# Reading the interface of a minibinder for a DUF4304 protein

The starting design was an 89-residue minibinder, modelled with its third strand lying along a loop of the target, a DUF4304 domain-containing protein from Enterobacterales. Everything said here about structures and binding comes from computational prediction, not measurement.

Target sequence: MKALTTTEKKSVLDDWKNALNVYEKYKTLYLIKRNGPVLCGVYLKPVYSGEHYVPVFHTHSVLSIFPAVTMCTPYSLLNKKGVGDSISFKRHKENLQDLVDKFREQCPIAFCGELSFSQLNKLYEDDINTSLIYPAHTMKSHVLLAFWFGYTEKSYQLLLRYKDIIKSWPDEAKRRFNGDNAWEEDVSSQMDIDKLHNTVNEELAKFKLTKLKDHGLLPD

Starting binder sequence: VLDLSVTLDSDEDEPDMILVSVSDADSDEDLEMYLFKKKEFEKLVKNIKPEDVGSSDPLLFSALEFFKKEGVSSSSSGSFSFKMPSRKR

Predicted structure:
Amino acid sequence: MKALTTTEKKSVLDDWKNALNVYEKYKTLYLIKRNGPVLCGVYLKPVYSGEHYVPVFHTHSVLSIFPAVTMCTPYSLLNKKGVGDSISFKRHKENLQDLVDKFREQCPIAFCGELSFSQLNKLYEDDINTSLIYPAHTMKSHVLLAFWFGYTEKSYQLLLRYKDIIKSWPDEAKRRFNGDNAWEEDVSSQMDIDKLHNTVNEELAKFKLTKLKDHGLLPD
Amino acid sequence: VLDLSVTLDSDEDEPDMILVSVSDADSDEDLEMYLFKKKEFEKLVKNIKPEDVGSSDPLLFSALEFFKKEGVSSSSSGSFSFKMPSRKR
Repeated sequence: MKALTTTEKKSVLDDWKNALNVYEKYKTLYLIKRNGPVLCGVYLKPVYSGEHYVPVFHTHSVLSIFPAVTMCTPYSLLNKKGVGDSISFKRHKENLQDLVDKFREQCPIAFCGELSFSQLNKLYEDDINTSLIYPAHTMKSHVLLAFWFGYTEKSYQLLLRYKDIIKSWPDEAKRRFNGDNAWEEDVSSQMDIDKLHNTVNEELAKFKLTKLKDHGLLPD
Repeated sequence: VLDLSVTLDSDEDEPDMILVSVSDADSDEDLEMYLFKKKEFEKLVKNIKPEDVGSSDPLLFSALEFFKKEGVSSSSSGSFSFKMPSRKR
């Protein structure tokens, strides 16, 4: 049942790469793009025992050290019922154009080359405000992104705002990082542009992405 | 309390990589996916500390604790209760 799935997966990924036009292949079913210190990804997430997939846009910040590329989504393609819109791998070719059109409508950021601070700021705010979990890592990424853009006052405002939010979290949620003071100290110790450039370079090397084209960021 | 579903996927086409997927078991809503080098994942599961996973990611820490407790296998999946209170939507 699976001997030819590699070839089929490559063909499906090639079609998505061509439709998105700004990404490179990174791993099986996974496309990646760099915008400064942000990695954008489109993952064709296998579902139903690998017979279908759902296109998922996500980002990962390399402004901080992390042991994995996070492929977590604020934007899965959704069907009319508001759940992941899955597509058969076997019938992929006949559905491709309609699927790409739906994804462009639902997740236009996935099709951008260059990204603005406003787009990324909204992405982080939306994730932080809707997460079912305690997104202290996303909060850190947001603070450091504002600092990277040179928006130093906004960066410190975010740092203090998120520290206050974290202070209100249940003790068990804070226990894993020693509370809001430790979180603030960790984040503020990285608010140095030379340190951030070094971290970005080291993290890109760790993930073997140093040659990935930088599609750039737009200050706004 | 948030009930989680976790899946470890070892892709035969990329045998040196592991994808860990975490979702809300009740709604099947995707929460996070983490792409690791296999050896790094196995090292982290064995030696879990908050500092090792970027101290700000309690979900990853809980997933690693699940795999430490249950053991890592090539097709592991399971469900467990996330004992921290969930945030309301």

Binder M33 and L35 made backbone hydrogen bonds to target M71 and V69, while binder Y34 and F36 rested against the target loop from F66 to T70. Acidic binder loops faced target lysines. The binder's second helix and C-terminal loop met another surface, around target L132, I133, Y134 and R176.

Each variant was compared with the baseline, meaning the best design up to that point. All mutations were in the binder, and target residues are identified as such.

## The binder's central strand and polar contacts

The first variant combined D11T, E14Y and S62D, and was strongly disfavored by the calculation. In the baseline, D11 hydrogen-bonded to target T28, E14 formed a salt bridge with target K27, and S62 hydrogen-bonded to target R176. The variant had no reliable bound pose, so its contacts could not be read. Losing negative charge near target lysines may have hurt, but the three effects could not be separated.

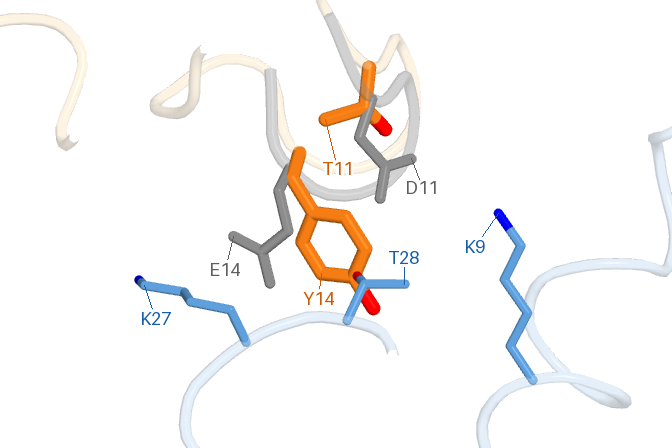
E14Y and D11T overlaid on the earlier pose near target K9, K27 and T28, with old side chains in gray, new ones in orange and target residues in blue. Each close-up shows one of several predicted models, with close polar atoms joined by dashes; some don't hold up in repeat predictions, and the text doesn't count them.

Together, L19F, D30N and Y34D were predicted to weaken binding greatly. L19 had leaned against target Y43, D30 had paired with the charge of target K45, and Y34 had covered target F66 and T70. Again the placement of the binder became uncertain. Replacing an aromatic ring with a small charged group beside a phenylalanine was one plausible cause.

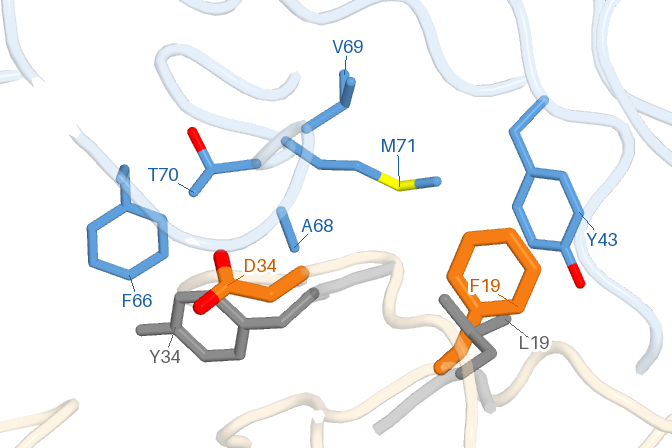
Y34D and L19F, shown with target Y43, F66 and A68 through M71.

F36Y, tried alone, was disfavored. Both the old and new rings on strand 3 lay against target P67 and A68. Elsewhere, some contacts appeared, including a salt bridge from D11 to target K9, while S56 and D57 lost their packing against target H137 and F66, respectively. The added hydroxyl may have suited this nonpolar spot poorly, although the local contacts did not show why.

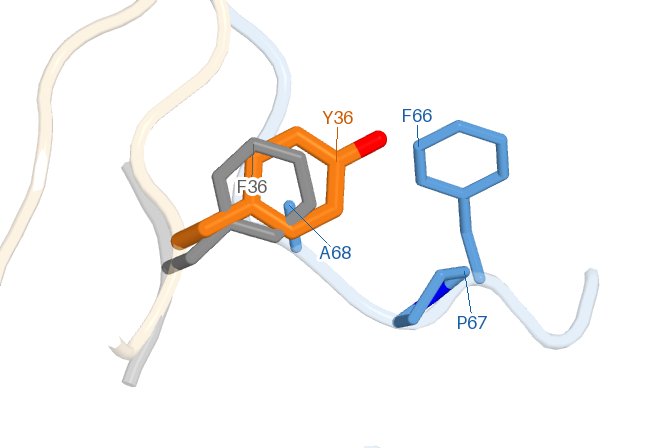
F36Y beside target F66, P67 and A68.

## The binder's C-terminal loop and helices

The calculation saw little difference when E29M, F82Y and R87L were introduced together. M29 settled against target L132, which the glutamate had only grazed, and Y82 lost the phenylalanine's faint contact with target R176. R87 had made hydrogen bonds to the backbone of target I128 and S131 through I133, whereas L87 engaged only target Y134, by packing and a backbone hydrogen bond. Either the arginine's network was worth less than it appeared or the other mutations compensated. The baseline was unchanged.

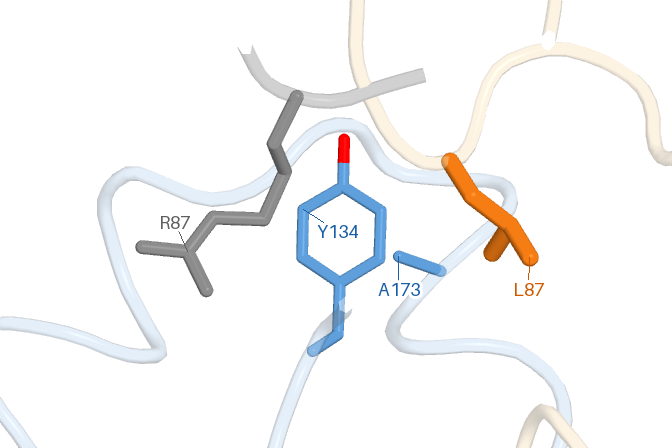
R87L with target Y134 and A173, the old binder overlaid on the new pose.

A variant carrying D57N, P58F and P85V was heavily disfavored. Before mutation, D57 touched target F66, P58 brushed target Y134 and R176, and P85 sat against target P170. No dependable pose emerged afterward. Proline restricts the backbone, so removing two may have loosened the binder's shape, though that remained an inference.

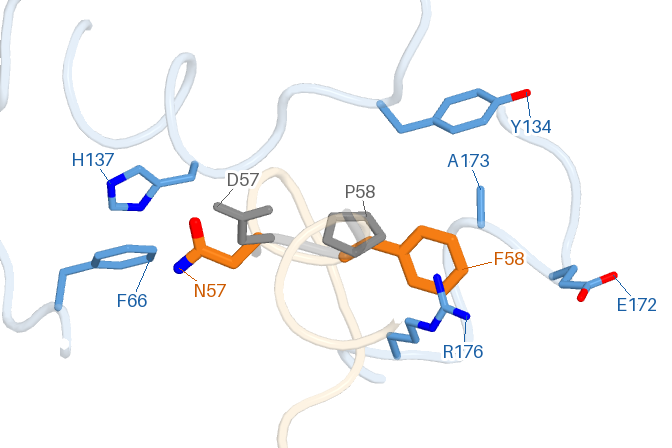
P58F and D57N overlaid on the earlier pose, among target F66, Y134, H137, E172, A173 and R176.

Predicted binding also fell sharply with L44F, L59F and L60A. These helical leucines had contacted target P67, I133 and F66, respectively, and without them the complex could not be modelled with confidence. All the replacements were nonpolar, which suggested a problem of size or shape: the rings may have crowded their surroundings, or the alanine may have left a gap.

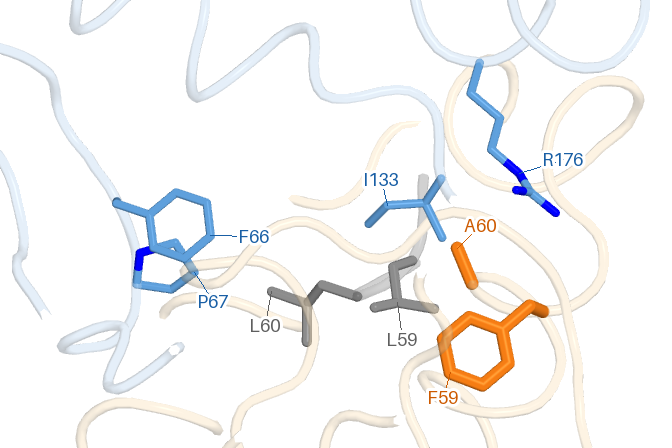
L59F and L60A overlaid on the earlier pose, with target F66, P67, I133 and R176.

## Around target K45, the F66 loop and L132

D30N on its own was predicted to strengthen binding and became the baseline. The aspartate's salt bridge to target K45 gave way to a hydrogen bond from asparagine. L2 and P58 gained contacts with target L132 and Y134, respectively, while L31 and S56 lost theirs with target L132 and A136. A neutral amide costs less to strip of water than a carboxylate, and it may also have eased repulsion within this acidic binder loop. The result pointed toward L19F or Y34D as the trouble in the earlier variant that contained D30N.

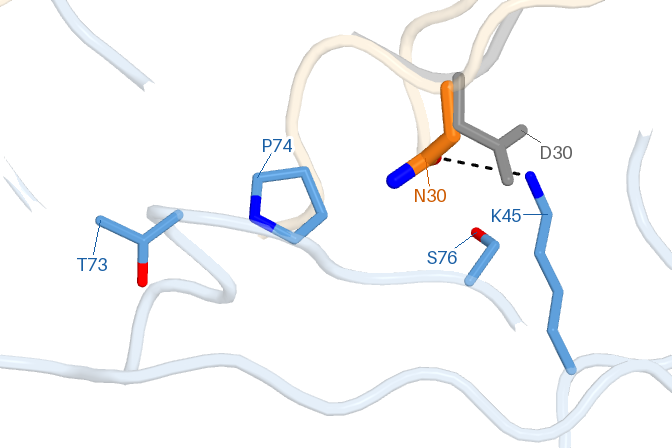
D30N near target K45, T73, P74 and S76.

Lengthening a loop residue with D52E left predicted binding essentially unchanged, and the mutation was not kept. Aspartate had only skimmed target P67, and glutamate made no lasting contact. Exchanging one acid for another at the rim evidently mattered little.

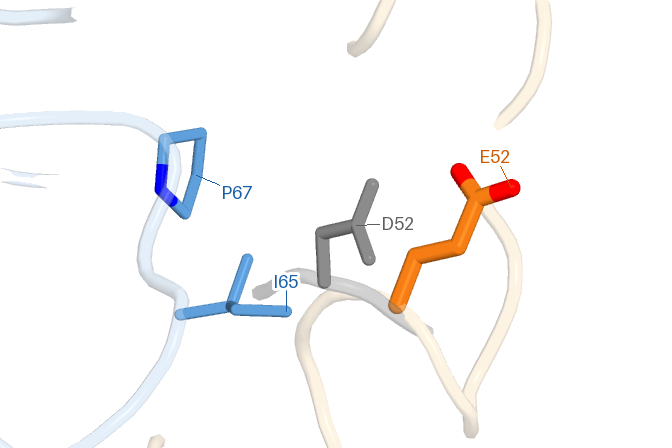
D52E near target I65 and P67.

The calculation disfavored L2Y, on the first strand. Tyrosine rested against target L132 just as leucine had, so the contacts did not explain the loss. A compact aliphatic group may simply have fitted better than a large ring with a polar tip.

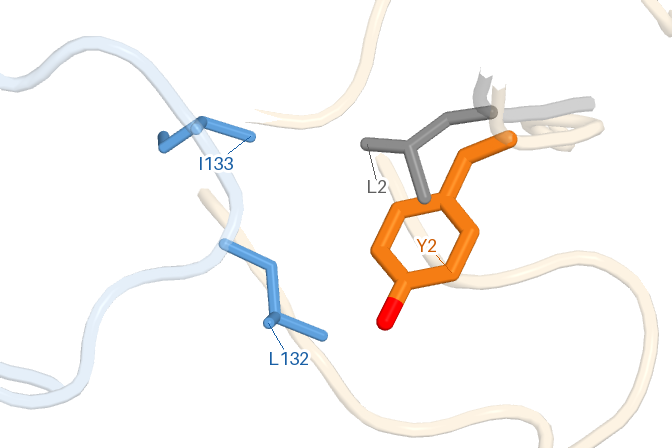
L2Y beside target L132 and I133.

Weaker binding was also predicted for E32D. The strand 3 glutamate had lain against target C72, but aspartate, one methylene shorter, scarcely reached target M71 and C72. S56 regained its contact with target A136 without making up the difference. With the charge unchanged, the likely causes were lost reach or aspartate's poorer fit to a strand conformation.

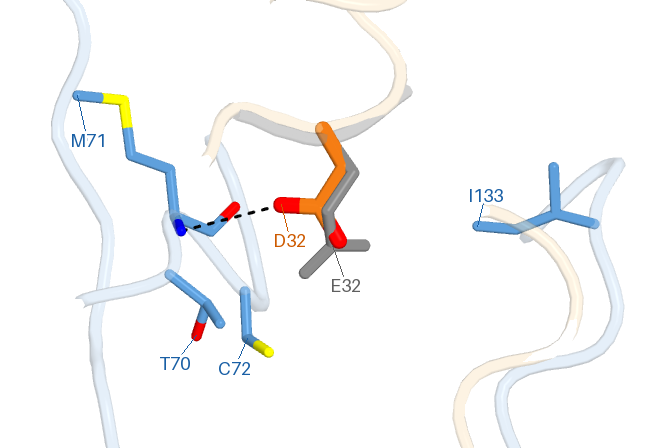
E32D with target T70, M71, C72 and I133.

L60Y was disfavored by the calculation. Leucine on helix 2 had contacted target F66, and tyrosine extended to target P67 as well, so touching more of the target was no guarantee of improvement. Together with the earlier variant containing L60A, this was consistent with a preference for a medium-sized nonpolar residue, although only the tyrosine was tested alone.

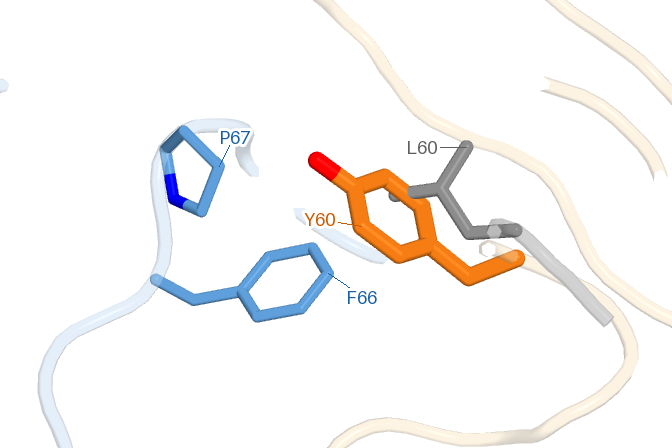
L60Y against target F66 and P67.

## The target face around Y134 and R176

The combination of S62A, R87P and K88R was favored, and all three mutations passed into the baseline. A62 sat against target R176, which the serine in the previous baseline had hardly touched. P87 gave up the arginine's hydrogen bonds but nestled among target L132, I133, Y134 and W169. Neither lysine nor arginine at position 88 held a contact. Elsewhere, L2 and P85 gained packing against target I133 and P170, respectively, and D11 lost its hydrogen bond to target T28.

Alanine suits a helix, and proline may have stiffened the tail while offering a nonpolar ring to a hydrophobic patch. No single mutation could be credited. Still, this result and the variant containing R87L both suggested that arginine was dispensable at position 87.

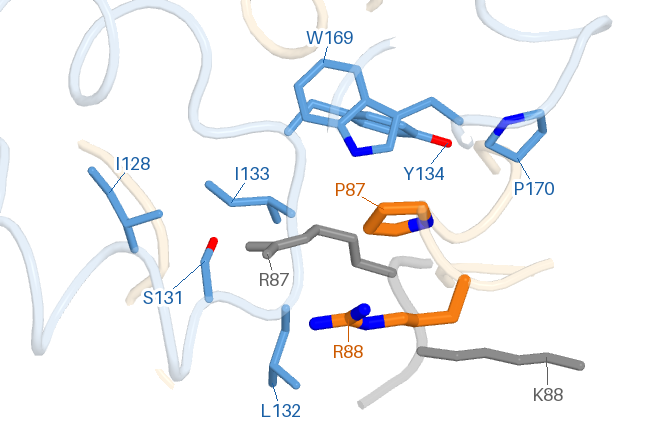
R87P and K88R with target I128, S131 through Y134, W169 and P170.

G54R, S74N and S86P together brought a large predicted weakening of binding. R54 reached target F177, where glycine had been only loosely near target R176 and F177. Position 74 stayed clear of the target, and P86 retained the serine's backbone hydrogen bond to target Y134. A few contacts formed elsewhere, but D11 lost its salt bridge to target K9, L2 left target I133, and M33 left target K45. Positive charge near target R176, or reduced loop flexibility, could have been responsible.

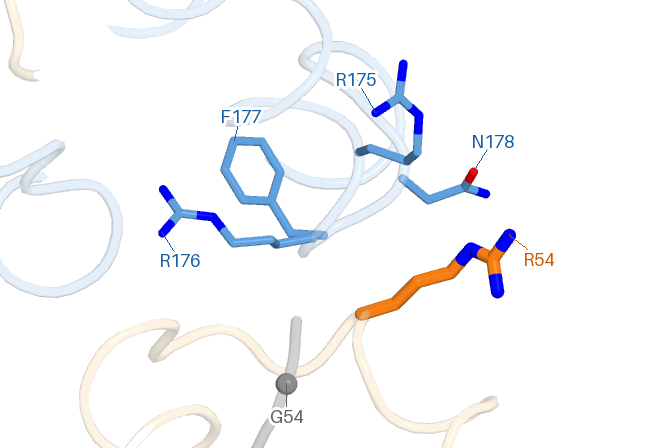
G54R near target R175, R176, F177 and N178, the old binder overlaid on the new pose.

The single mutation E65M was strongly disfavored. The helix 2 glutamate had formed a salt bridge with target R176, while methionine found no stable partner. Despite some gains elsewhere, N30 lost its hydrogen bond to target K45, and E32 and L2 lost their packing against target C72 and I133. The salt bridge therefore seemed to help hold the wider interface in position. Unlike the charge at position 30, this one appeared to be needed.

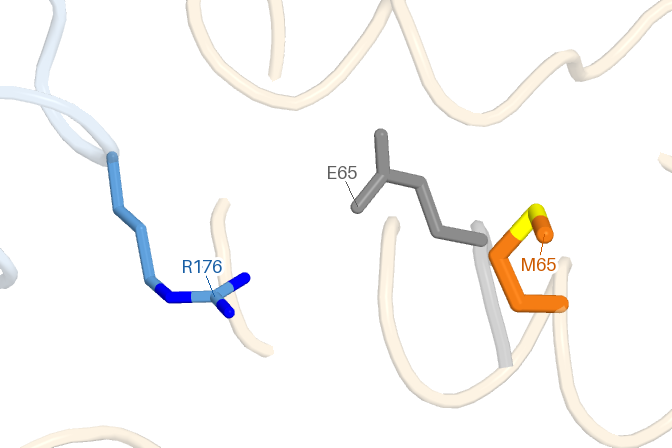
E65M beside target R176.

A variant with D28G, V53G and S56I was predicted to weaken binding. Position 28 had no persistent target contact in either form. V53 had rested on target P67, whereas glycine only approached target F177 and A182. S56 had shared a backbone hydrogen bond with target H137, but isoleucine merely grazed target F66 and F177. D57 took over contact with target H137 and left target F66. The loop had apparently rearranged, perhaps because glycine made it more mobile or isoleucine was too bulky.

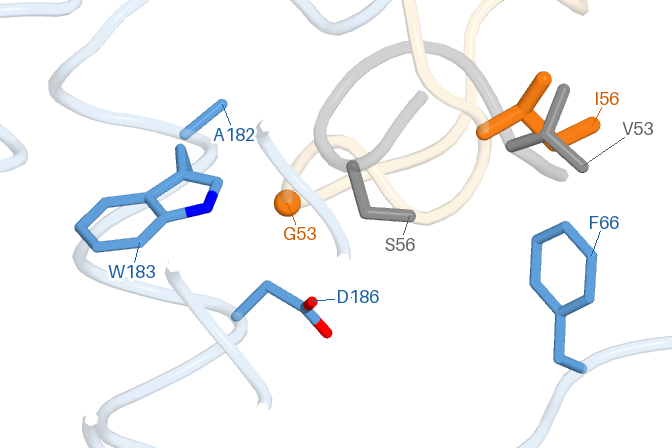
S56I and V53G with target F66, A182, W183 and D186, the old binder overlaid on the new pose.

## The assembled interface

The best design carried D30N, S62A, R87P and K88R. The calculation favored it over the start by a wide margin and modelled its interface with confidence.

Final binder sequence: VLDLSVTLDSDEDEPDMILVSVSDADSDENLEMYLFKKKEFEKLVKNIKPEDVGSSDPLLFAALEFFKKEGVSSSSSGSFSFKMPSPRR

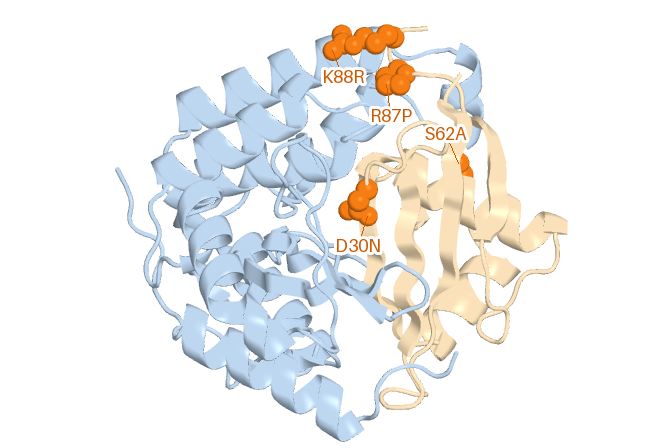
The final complex, with the target in pale blue, the binder in pale orange and side chains that differ from the start as orange spheres.

The predictions favored a binder whose central strand paired with target V69 and M71 through the backbone of L35 and M33, with nonpolar side chains covering target F66 and P67. Phenylalanine was preferred to tyrosine at binder position 36, as was leucine at positions 2 and 60. Keeping L19, Y34, L44 and L59 looked prudent, although these were changed only in groups.

Among polar positions, the calculation favored an acid at 65 facing target R176, a neutral amide at 30 facing target K45, and glutamate's length at 32 beside target C72. Alanine at 62 and proline at 87 were favored as part of a set, with the proline against the patch formed by target L132, I133, Y134 and W169. The predictions argued against removing the E65 salt bridge or swapping fitted nonpolar residues for tyrosine. More tentatively, they also argued against stripping acids from the loop facing target K9 and K27, or disturbing the loop that held target H137.